User: The target is dTDP-4-dehydrorhamnose 3,5-epimerase from Fusobacterium necrophorum.

Target sequence: MSKYQKIETSLRELYIVTSPFYPDSRGFFSEMYHKKEFAKIGFTKEFVQDNYSCSKRGVLRGLHFQKKHPQEKLLRVLKGRILDVVLDLRMGSESFGKYFSIELSAENQKMLYIPAGMAHGFLSLEEDTKVFYNLKKYLNFCSYI

Starting minibinder: MEIKVKMLVPRSAASEVLRELSEVADKNGLELDVREVTRKAKRAKELGDEEWVWVELRIRERQ

Computed backbone of the complex, before any changes:
């Protein structure tokens, strides 16, 4: 029994992830990542790098894809809103060439787990939208853009 | 203000992805114009047999 929920999407192994959320009169507290609890829902590999970005309204980032050293990502929005887009590029997948999109925001507190083999990007829908990523493989920023 | 963006997308998915981006942008007061689509990026070999295209976009606030 994990504190986190993994919700299936139309793309196999692409998951919406929800975290524990504890509101009170002061605001809220949330456990965004817990290694042992994530392992209970099948996320057993360690994340090795965390990234943080701030994007102006209307900025589009991506789509990004690495065939060599493929990236697994867990992302969430700390402030603002994005339209997140993911394309399945896994050879042999029933959904190869299909895409999925979802609004992620600080208000809806949804996280998205993106498995290896998918291309990813987002459109910032608000000024100063802040996105936080956990990555399974190291990302060299110069190679990523 | 106008933001110029290039994105790399599989040719087979480009029209659907661009349509989704345009629709959501429009609902949020943003205009998204496709300015140029060019064939085959240099990274095509790394990306398997799928042909990828560069799409140049301009994004600006309506008004």
């Amino acid at each position: 029994m994990s504190k986190y929920q993994k919700i299936e999407t139309s793309l196999r192994e692409l998951y919406i992830v929800t975290s524990p959320f504890y509101p009170d009169s002061r605001g809220f507290f949330s456990e965004m990542y817990h290694k042992k609890e994530f392992a209970k829902i099948g996320f057993t590999k360690e994340f090795v790098q965390d990234n943080y970005s701030c994007s102006k309204r209307g900025v589009l980032r991506g789509l990004h894809f690495q065939k060599k050293h493929p990236q697994e990502k867990l992302l969430r929005v700390l402030k603002g809103r994005i339209l997140d887009v993911v394309l399945d590029l896994r050879m042999g997948s029933e959904s190869f060439g299909k895409y999925f999109s979802i609004e992620l925001s600080a208000e809806n507190q949804k996280m998205l787990y993106i498995p290896a083999g998918m291309a990813h990007g987002f459109l910032s829908l608000e000024e100063d939208t802040k996105v936080f990523y956990n990555l399974k493989k190291y990302l060299n920023f110069c190679s990523y853009i | 203000m106008e933001i110029k963006v290039k994105m790399l997308v599989p040719r087979s998915a480009a029209s659907e992805v661009l349509r989704e981006l345009s629709e959501v942008a429009d609902k949020n007061g943003l205009e998204l114009d496709v300015r140029e689509v060019t064939r085959k990026a240099k990274r095509a070999k790394e990306l398997g047999d799928e042909e990828w295209v560069w799409v140049e976009l301009r994004i600006r606030e309506r008004q």

Expert: The structures and binding changes discussed here are all computer predictions, not laboratory measurements.

User: What does Leu30→Ala in the binder do?

Expert: It is predicted to be damaging, so the starting design remains the current lead. Leu30, on the binder's second strand, rests against target Arg57 and Gly58. With alanine, the binder cannot be placed reliably, perhaps because a methyl group covers too little of that loop.

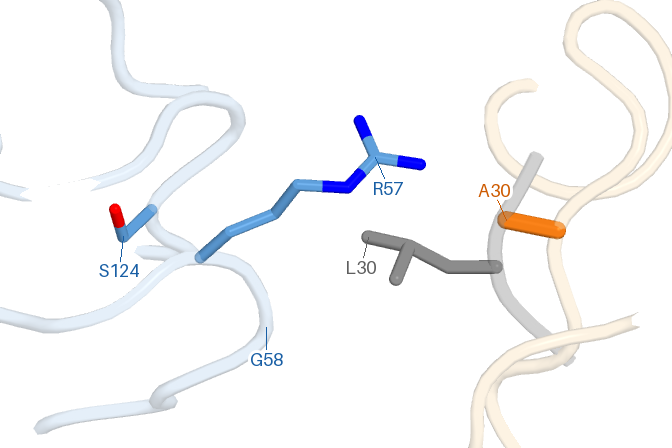
Leu30→Ala overlaid on the earlier pose, with the old side chain gray, the new one orange, and target Arg57, Gly58 and Ser124 blue. Each close-up shows one of several predicted models, with close polar atoms joined by dashes; the text follows the consensus of the predictions, so the two can differ.

User: What about Glu20→Ser in the first helix?

Expert: This substitution is predicted to be damaging. Glu20 lies against target Tyr99 and Ser101 and hydrogen bonds to both. Serine leaves the binding mode uncertain; it can form hydrogen bonds too, but probably lacks the reach.

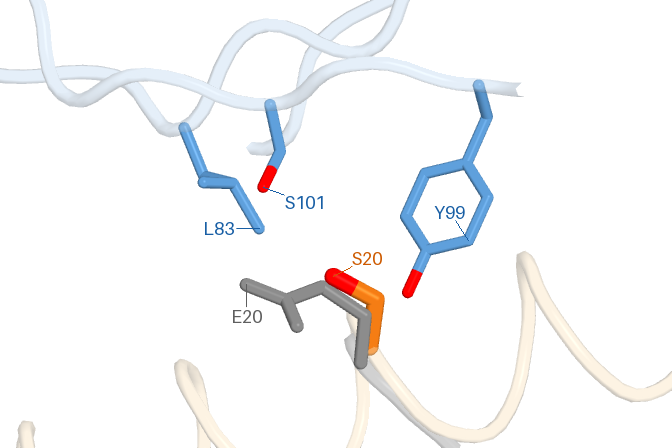
Glu20→Ser beside target Leu83, Tyr99 and Ser101.

User: And Glu20→Phe?

Expert: Phenylalanine is also predicted to be damaging, and no dependable complex emerges. Its ring offers bulk but cannot replace the hydrogen bonds to target Tyr99 and Ser101. Taken with serine, this suggests a need for both length and a polar tip.

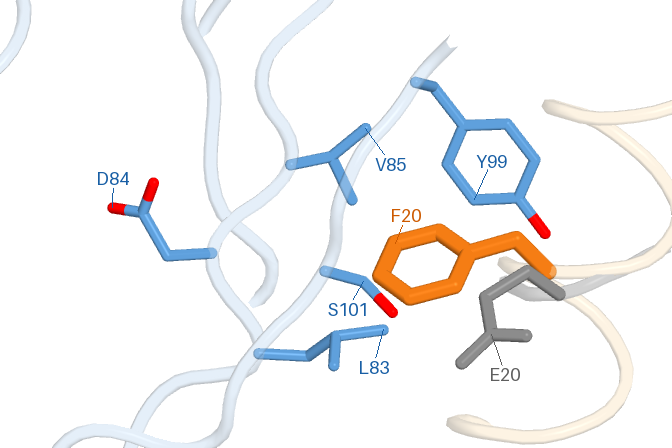
Glu20→Phe overlaid on the earlier pose, near target Leu83, Val85, Tyr99 and Ser101.

User: The next round pairs Glu16→Asp with Ala44→Asp. How does it fare?

Expert: The pair is predicted to be advantageous, and both enter the current lead. In the first helix, the shorter Asp16 keeps glutamate's charge and its contact with target Tyr99. Binder position 44, in a loop, has no lasting target contact before or after. The contacts do not explain the gain, and neither substitution can be credited alone.

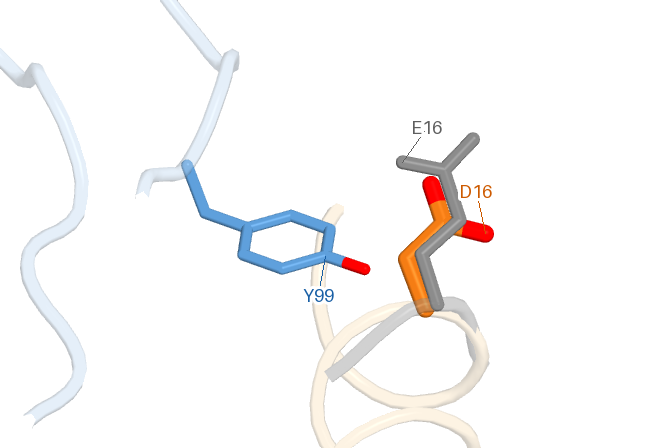
Glu16→Asp next to target Tyr99.

User: What happens with Pro10→Ile in the first strand?

Expert: It is predicted to be severely damaging. Pro10 nestles against target Leu87 and Leu89, whereas the variant has no convincing placement. Isoleucine is also hydrophobic, so proline's compact ring or its restraint on the backbone may be what matters.

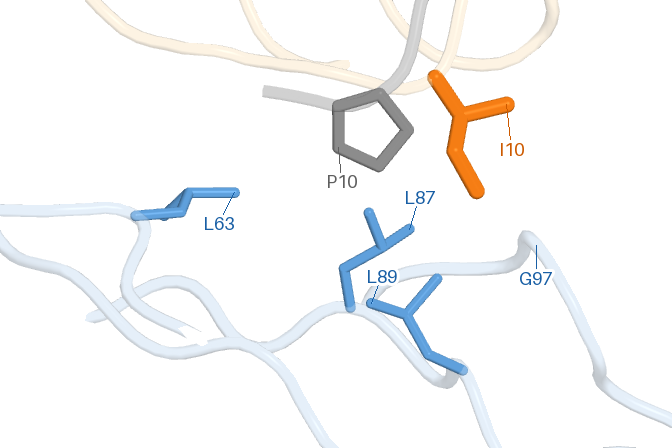
Pro10→Ile among target Leu63, Leu87, Leu89 and Gly97.

User: How about Ile59→Val in the third strand?

Expert: This one is predicted to be advantageous and is carried forward. Binder Val59 still meets target Gly58, and binder Ile3 gains a contact with the target's own Val59. Trimming one carbon may let the binder's sheet settle closer while keeping a branched side chain suited to a strand.

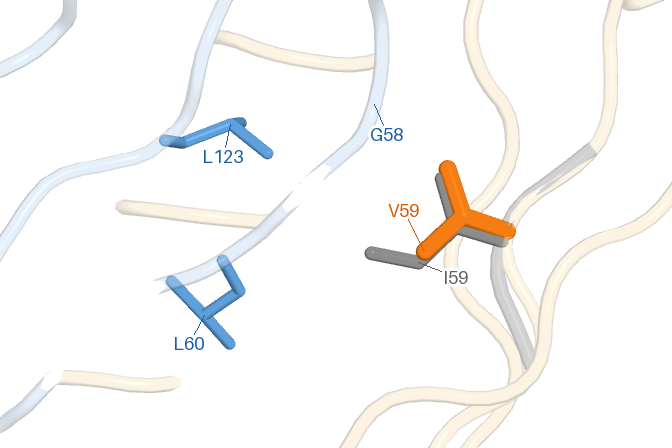
Ile59→Val near target Gly58, Leu60 and Leu123.

User: What does Leu30→Trp do?

Expert: Tryptophan is predicted to be highly damaging. In the current lead, Leu30 leans on target Arg57; with the large indole, no reliable arrangement is found. Since alanine also loses ground, this spot seems to suit a medium-sized hydrophobic side chain.

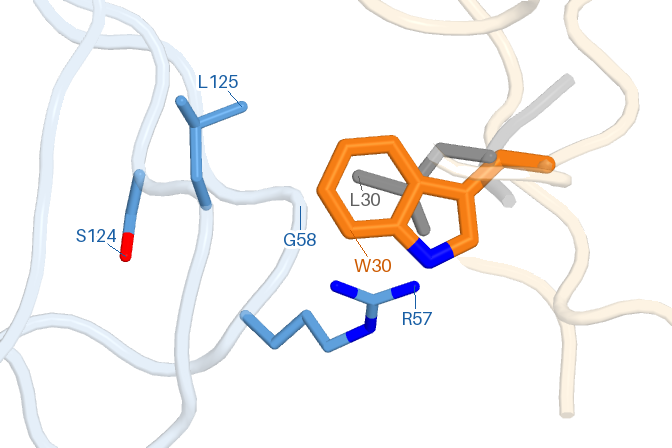
Leu30→Trp overlaid on the earlier pose, with target Arg57, Gly58, Ser124 and Leu125.

User: And Glu61→Pro in the third strand?

Expert: That is predicted to be damaging. Glu61 forms a salt bridge with target Arg57, which proline only grazes. Binder Gly29 gains a backbone hydrogen bond to that arginine, but binder Ile3 and Val17 lose touch with target Val59 and Val85, respectively. Losing the charge pair is a plausible cause, and proline may also distort the strand.

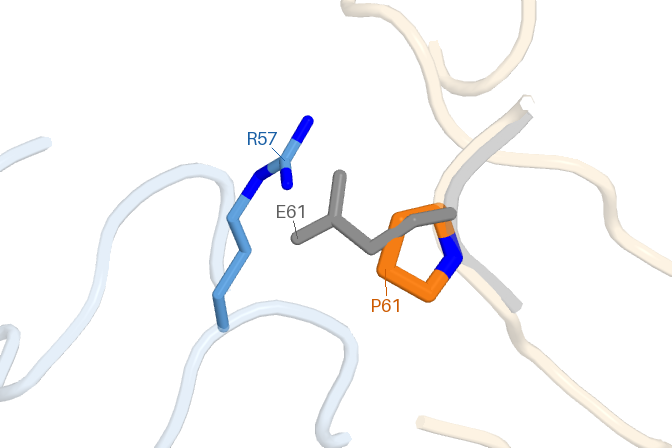
Glu61→Pro beside target Arg57.

User: What about Trp52→Phe, on the same strand?

Expert: The substitution is predicted to be severely damaging. Trp52 sits against target Phe65 and Leu89, and with phenylalanine the docking becomes uncertain. Being aromatic is apparently not enough; the smaller ring may fail to span this hydrophobic patch.

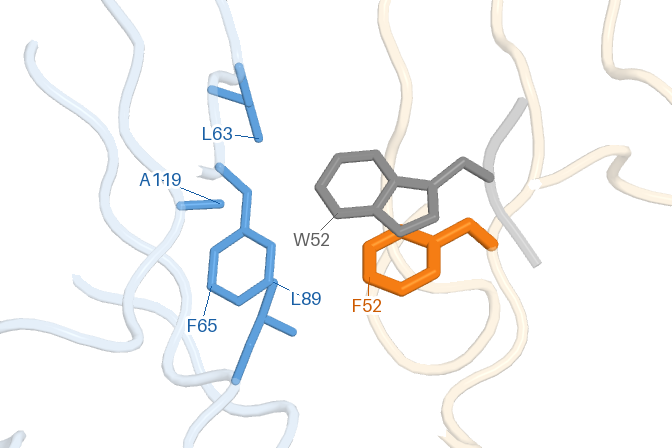
Trp52→Phe with target Leu63, Phe65, Leu89 and Ala119.

User: How does Glu46→Leu, in a binder loop, turn out?

Expert: It is predicted to be damaging. Glu46 lies along target Gln66 and Lys68, hydrogen bonding to the backbone of target Lys67, Lys68 and His69 and to the His69 side chain. Leucine keeps only a backbone-to-backbone bond with Lys67, and binder Ile3 loses target Val59. This target loop appears to cradle a carboxylate, which a hydrocarbon cannot mimic.

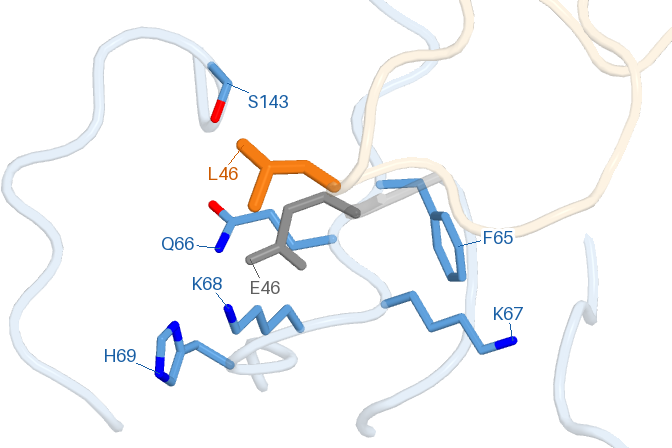
Glu46→Leu beside target Gln66, Lys67, Lys68 and His69.

User: What comes of Pro10→Ala together with Ala25→Ser?

Expert: Together they are predicted to be strongly damaging, with no trustworthy placement of the binder. Beforehand, Pro10 contacts target Leu87 and Leu89, while Ala25 in the first helix only brushes target Leu123. That makes the lost proline the likelier cause, though this round cannot separate the two.

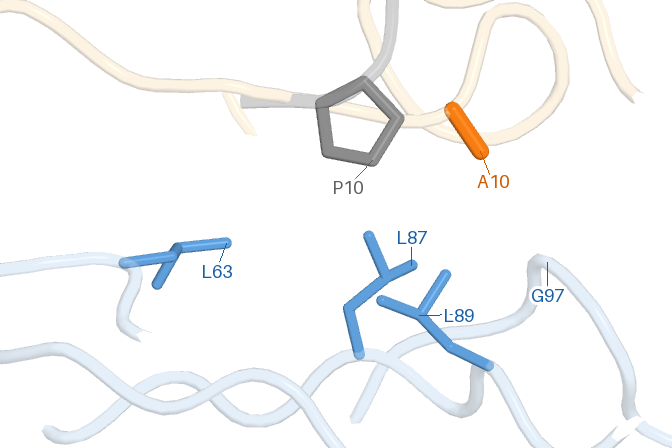
Pro10→Ala near target Leu63, Leu87, Leu89 and Gly97.

User: And Lys6→Ile in the first strand, with Glu50→Ala in a loop?

Expert: This pair is predicted to be very damaging. Lys6 only skims target Leu60 and Gly62, as Glu50 does target Phe96, and neither replacement holds a steady contact. Elsewhere, binder Leu8 loses its backbone hydrogen bond with target Gly62, and binder Ile3 and Glu46 part from target Gly58 and Gln66, although binder Leu30 picks up Gly58. One or both substitutions may shift how the whole binder sits.

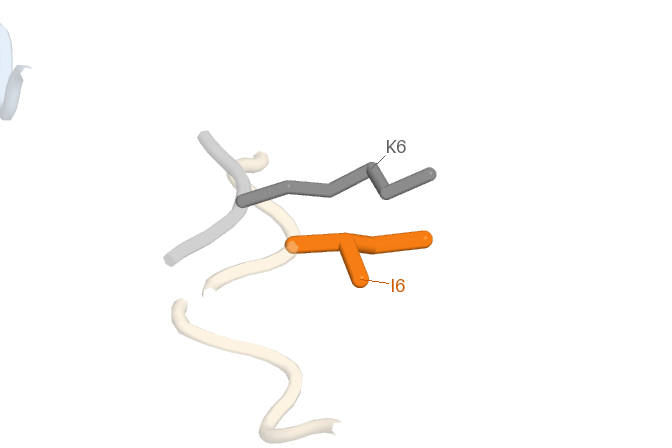
Lys6→Ile, with no target residue close enough to be drawn.

User: What about Glu20→Met plus Leu21→Ala in the first helix?

Expert: The combination is predicted to be severely damaging, and the complex is no longer well defined. In the current lead, Glu20 touches target Tyr99 and hydrogen bonds to Ser101, while binder Leu21 meets target Leu60 and Leu123. Methionine lacks the carboxylate and alanine lacks the hydrophobic bulk, so either loss could contribute.

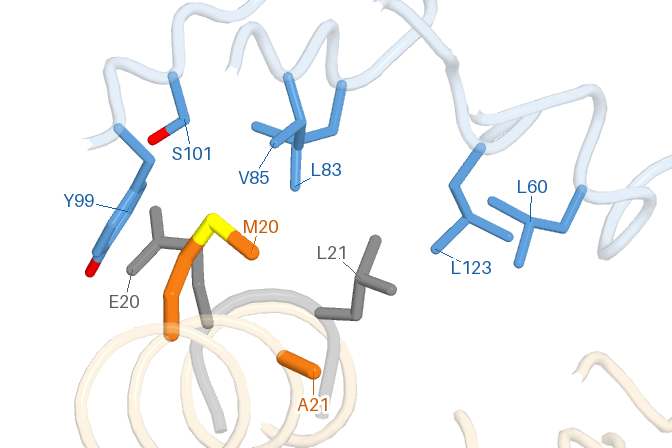
Glu20→Met and Leu21→Ala with target Leu60, Tyr99, Ser101 and Leu123.

User: How does Pro10→Leu with Val59→Ile fare?

Expert: This round is predicted to be highly damaging and yields no credible binding mode. It removes the proline that meets target Leu87 and Leu89 and reverses the earlier trimming beside target Gly58. Both changes are suspect, but their shares are unknown.

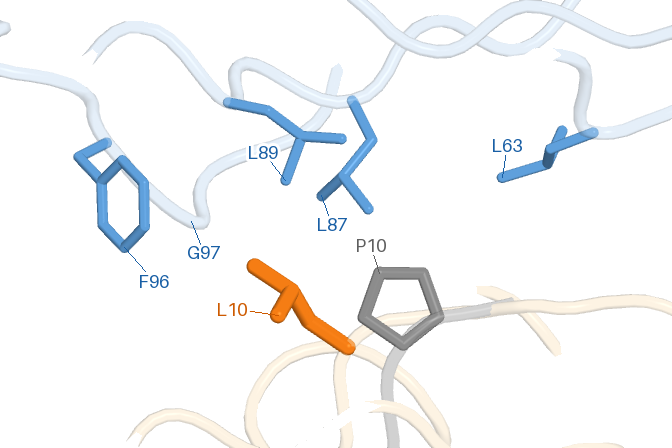
Pro10→Leu among target Leu63, Leu87, Leu89 and Phe96.

User: What does Val17→Ile do in the first helix?

Expert: Isoleucine is predicted to be advantageous and joins the current lead. Valine reaches only target Val85, whereas Ile17 also reaches target Leu87 and Tyr99. The extra carbon probably fills spare room between the helix and this hydrophobic surface.

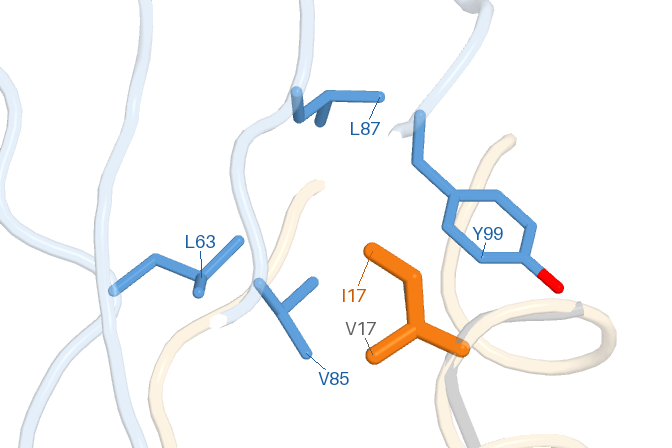
Val17→Ile with target Leu63, Val85, Leu87 and Tyr99.

User: And Pro10→Leu by itself?

Expert: Alone, it is still predicted to be severely damaging. Leucine keeps the contact with target Leu87 but loses Leu89. Binder Ile17 also separates from target Leu87, and binder Glu46 loses its packing and a hydrogen bond with target His69. Proline therefore seems to help position other parts of the interface.

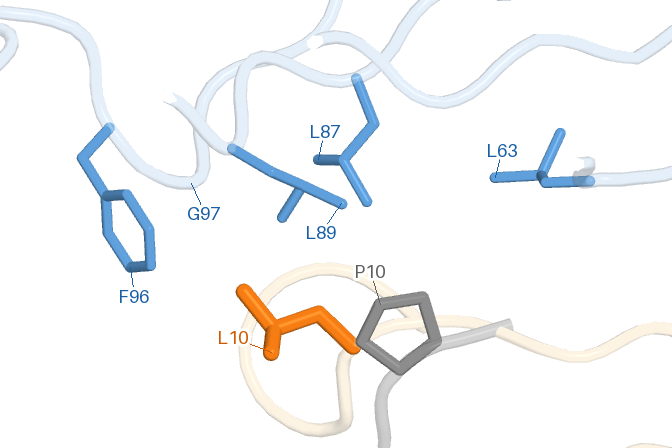
Pro10→Leu beside target Leu63, Leu87, Leu89 and Phe96.

User: What about Trp52→Met?

Expert: Methionine is predicted to be strongly damaging. It keeps neither of tryptophan's contacts with target Phe65 and Leu89. Binder Leu47 now touches Phe65 and binder Leu30 touches target Gly58, but binder Leu8 loses its backbone bonds to target Gly62 and Leu63, and binder Pro10 leaves Leu89. As with phenylalanine, a smaller side chain seems unable to brace this region.

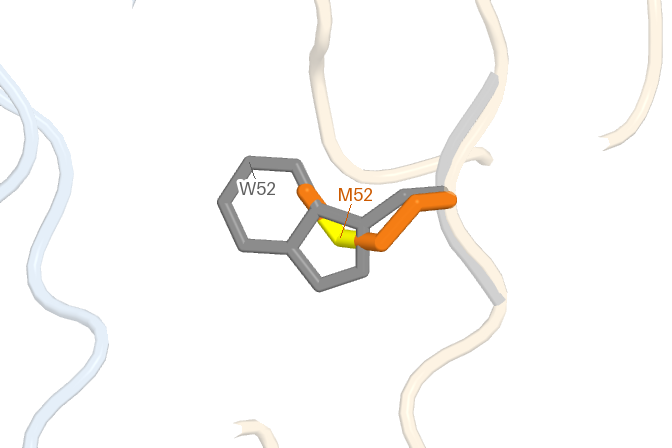
Trp52→Met, with the old binder overlaid on the new pose and no target residue close enough to be drawn.

User: Which design comes out best overall?

Expert: The one carrying Glu16→Asp, Val17→Ile, Ala44→Asp and Ile59→Val. That set is predicted to be highly advantageous over the start, and the interface is modelled with confidence.

Final sequence: MEIKVKMLVPRSAASDILRELSEVADKNGLELDVREVTRKAKRDKELGDEEWVWVELRVRERQ

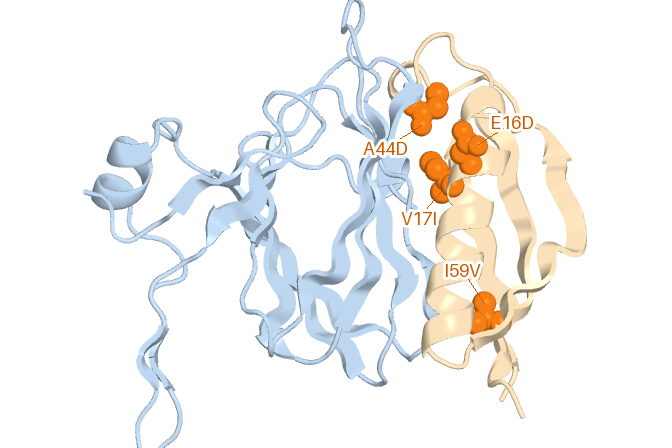
The whole final complex, with the target pale blue, the binder pale orange and the side chains that differ from the start as orange spheres.

User: What does this target want from a binder?

Expert: The predictions favor a closely fitted hydrophobic face. That means proline at binder position 10 against target Leu87 and Leu89, tryptophan at 52 against target Phe65 and Leu89, and isoleucine at 17 across target Val85, Leu87 and Tyr99, with binder Leu21 covering target Leu60 and Leu123. Beside target Arg57 and Gly58, they favor moderate size: leucine at binder position 30 and valine at 59.

They also favor glutamates as polar anchors, with binder Glu20 reaching target Tyr99 and Ser101, Glu46 the target loop from Lys67 to His69, and Glu61 target Arg57. Binder Leu8 adds backbone pairing with target Gly62 and Leu63. The binder's Asp16 and Asp44 are supported only as a pair.

The predictions argue against replacing Pro10, shrinking Trp52, making Leu30 much smaller or larger, or stripping the carboxylates from those anchors. They also suggest caution at the margins, since changing binder Lys6 and Glu50 together is costly even though both hardly meet the target.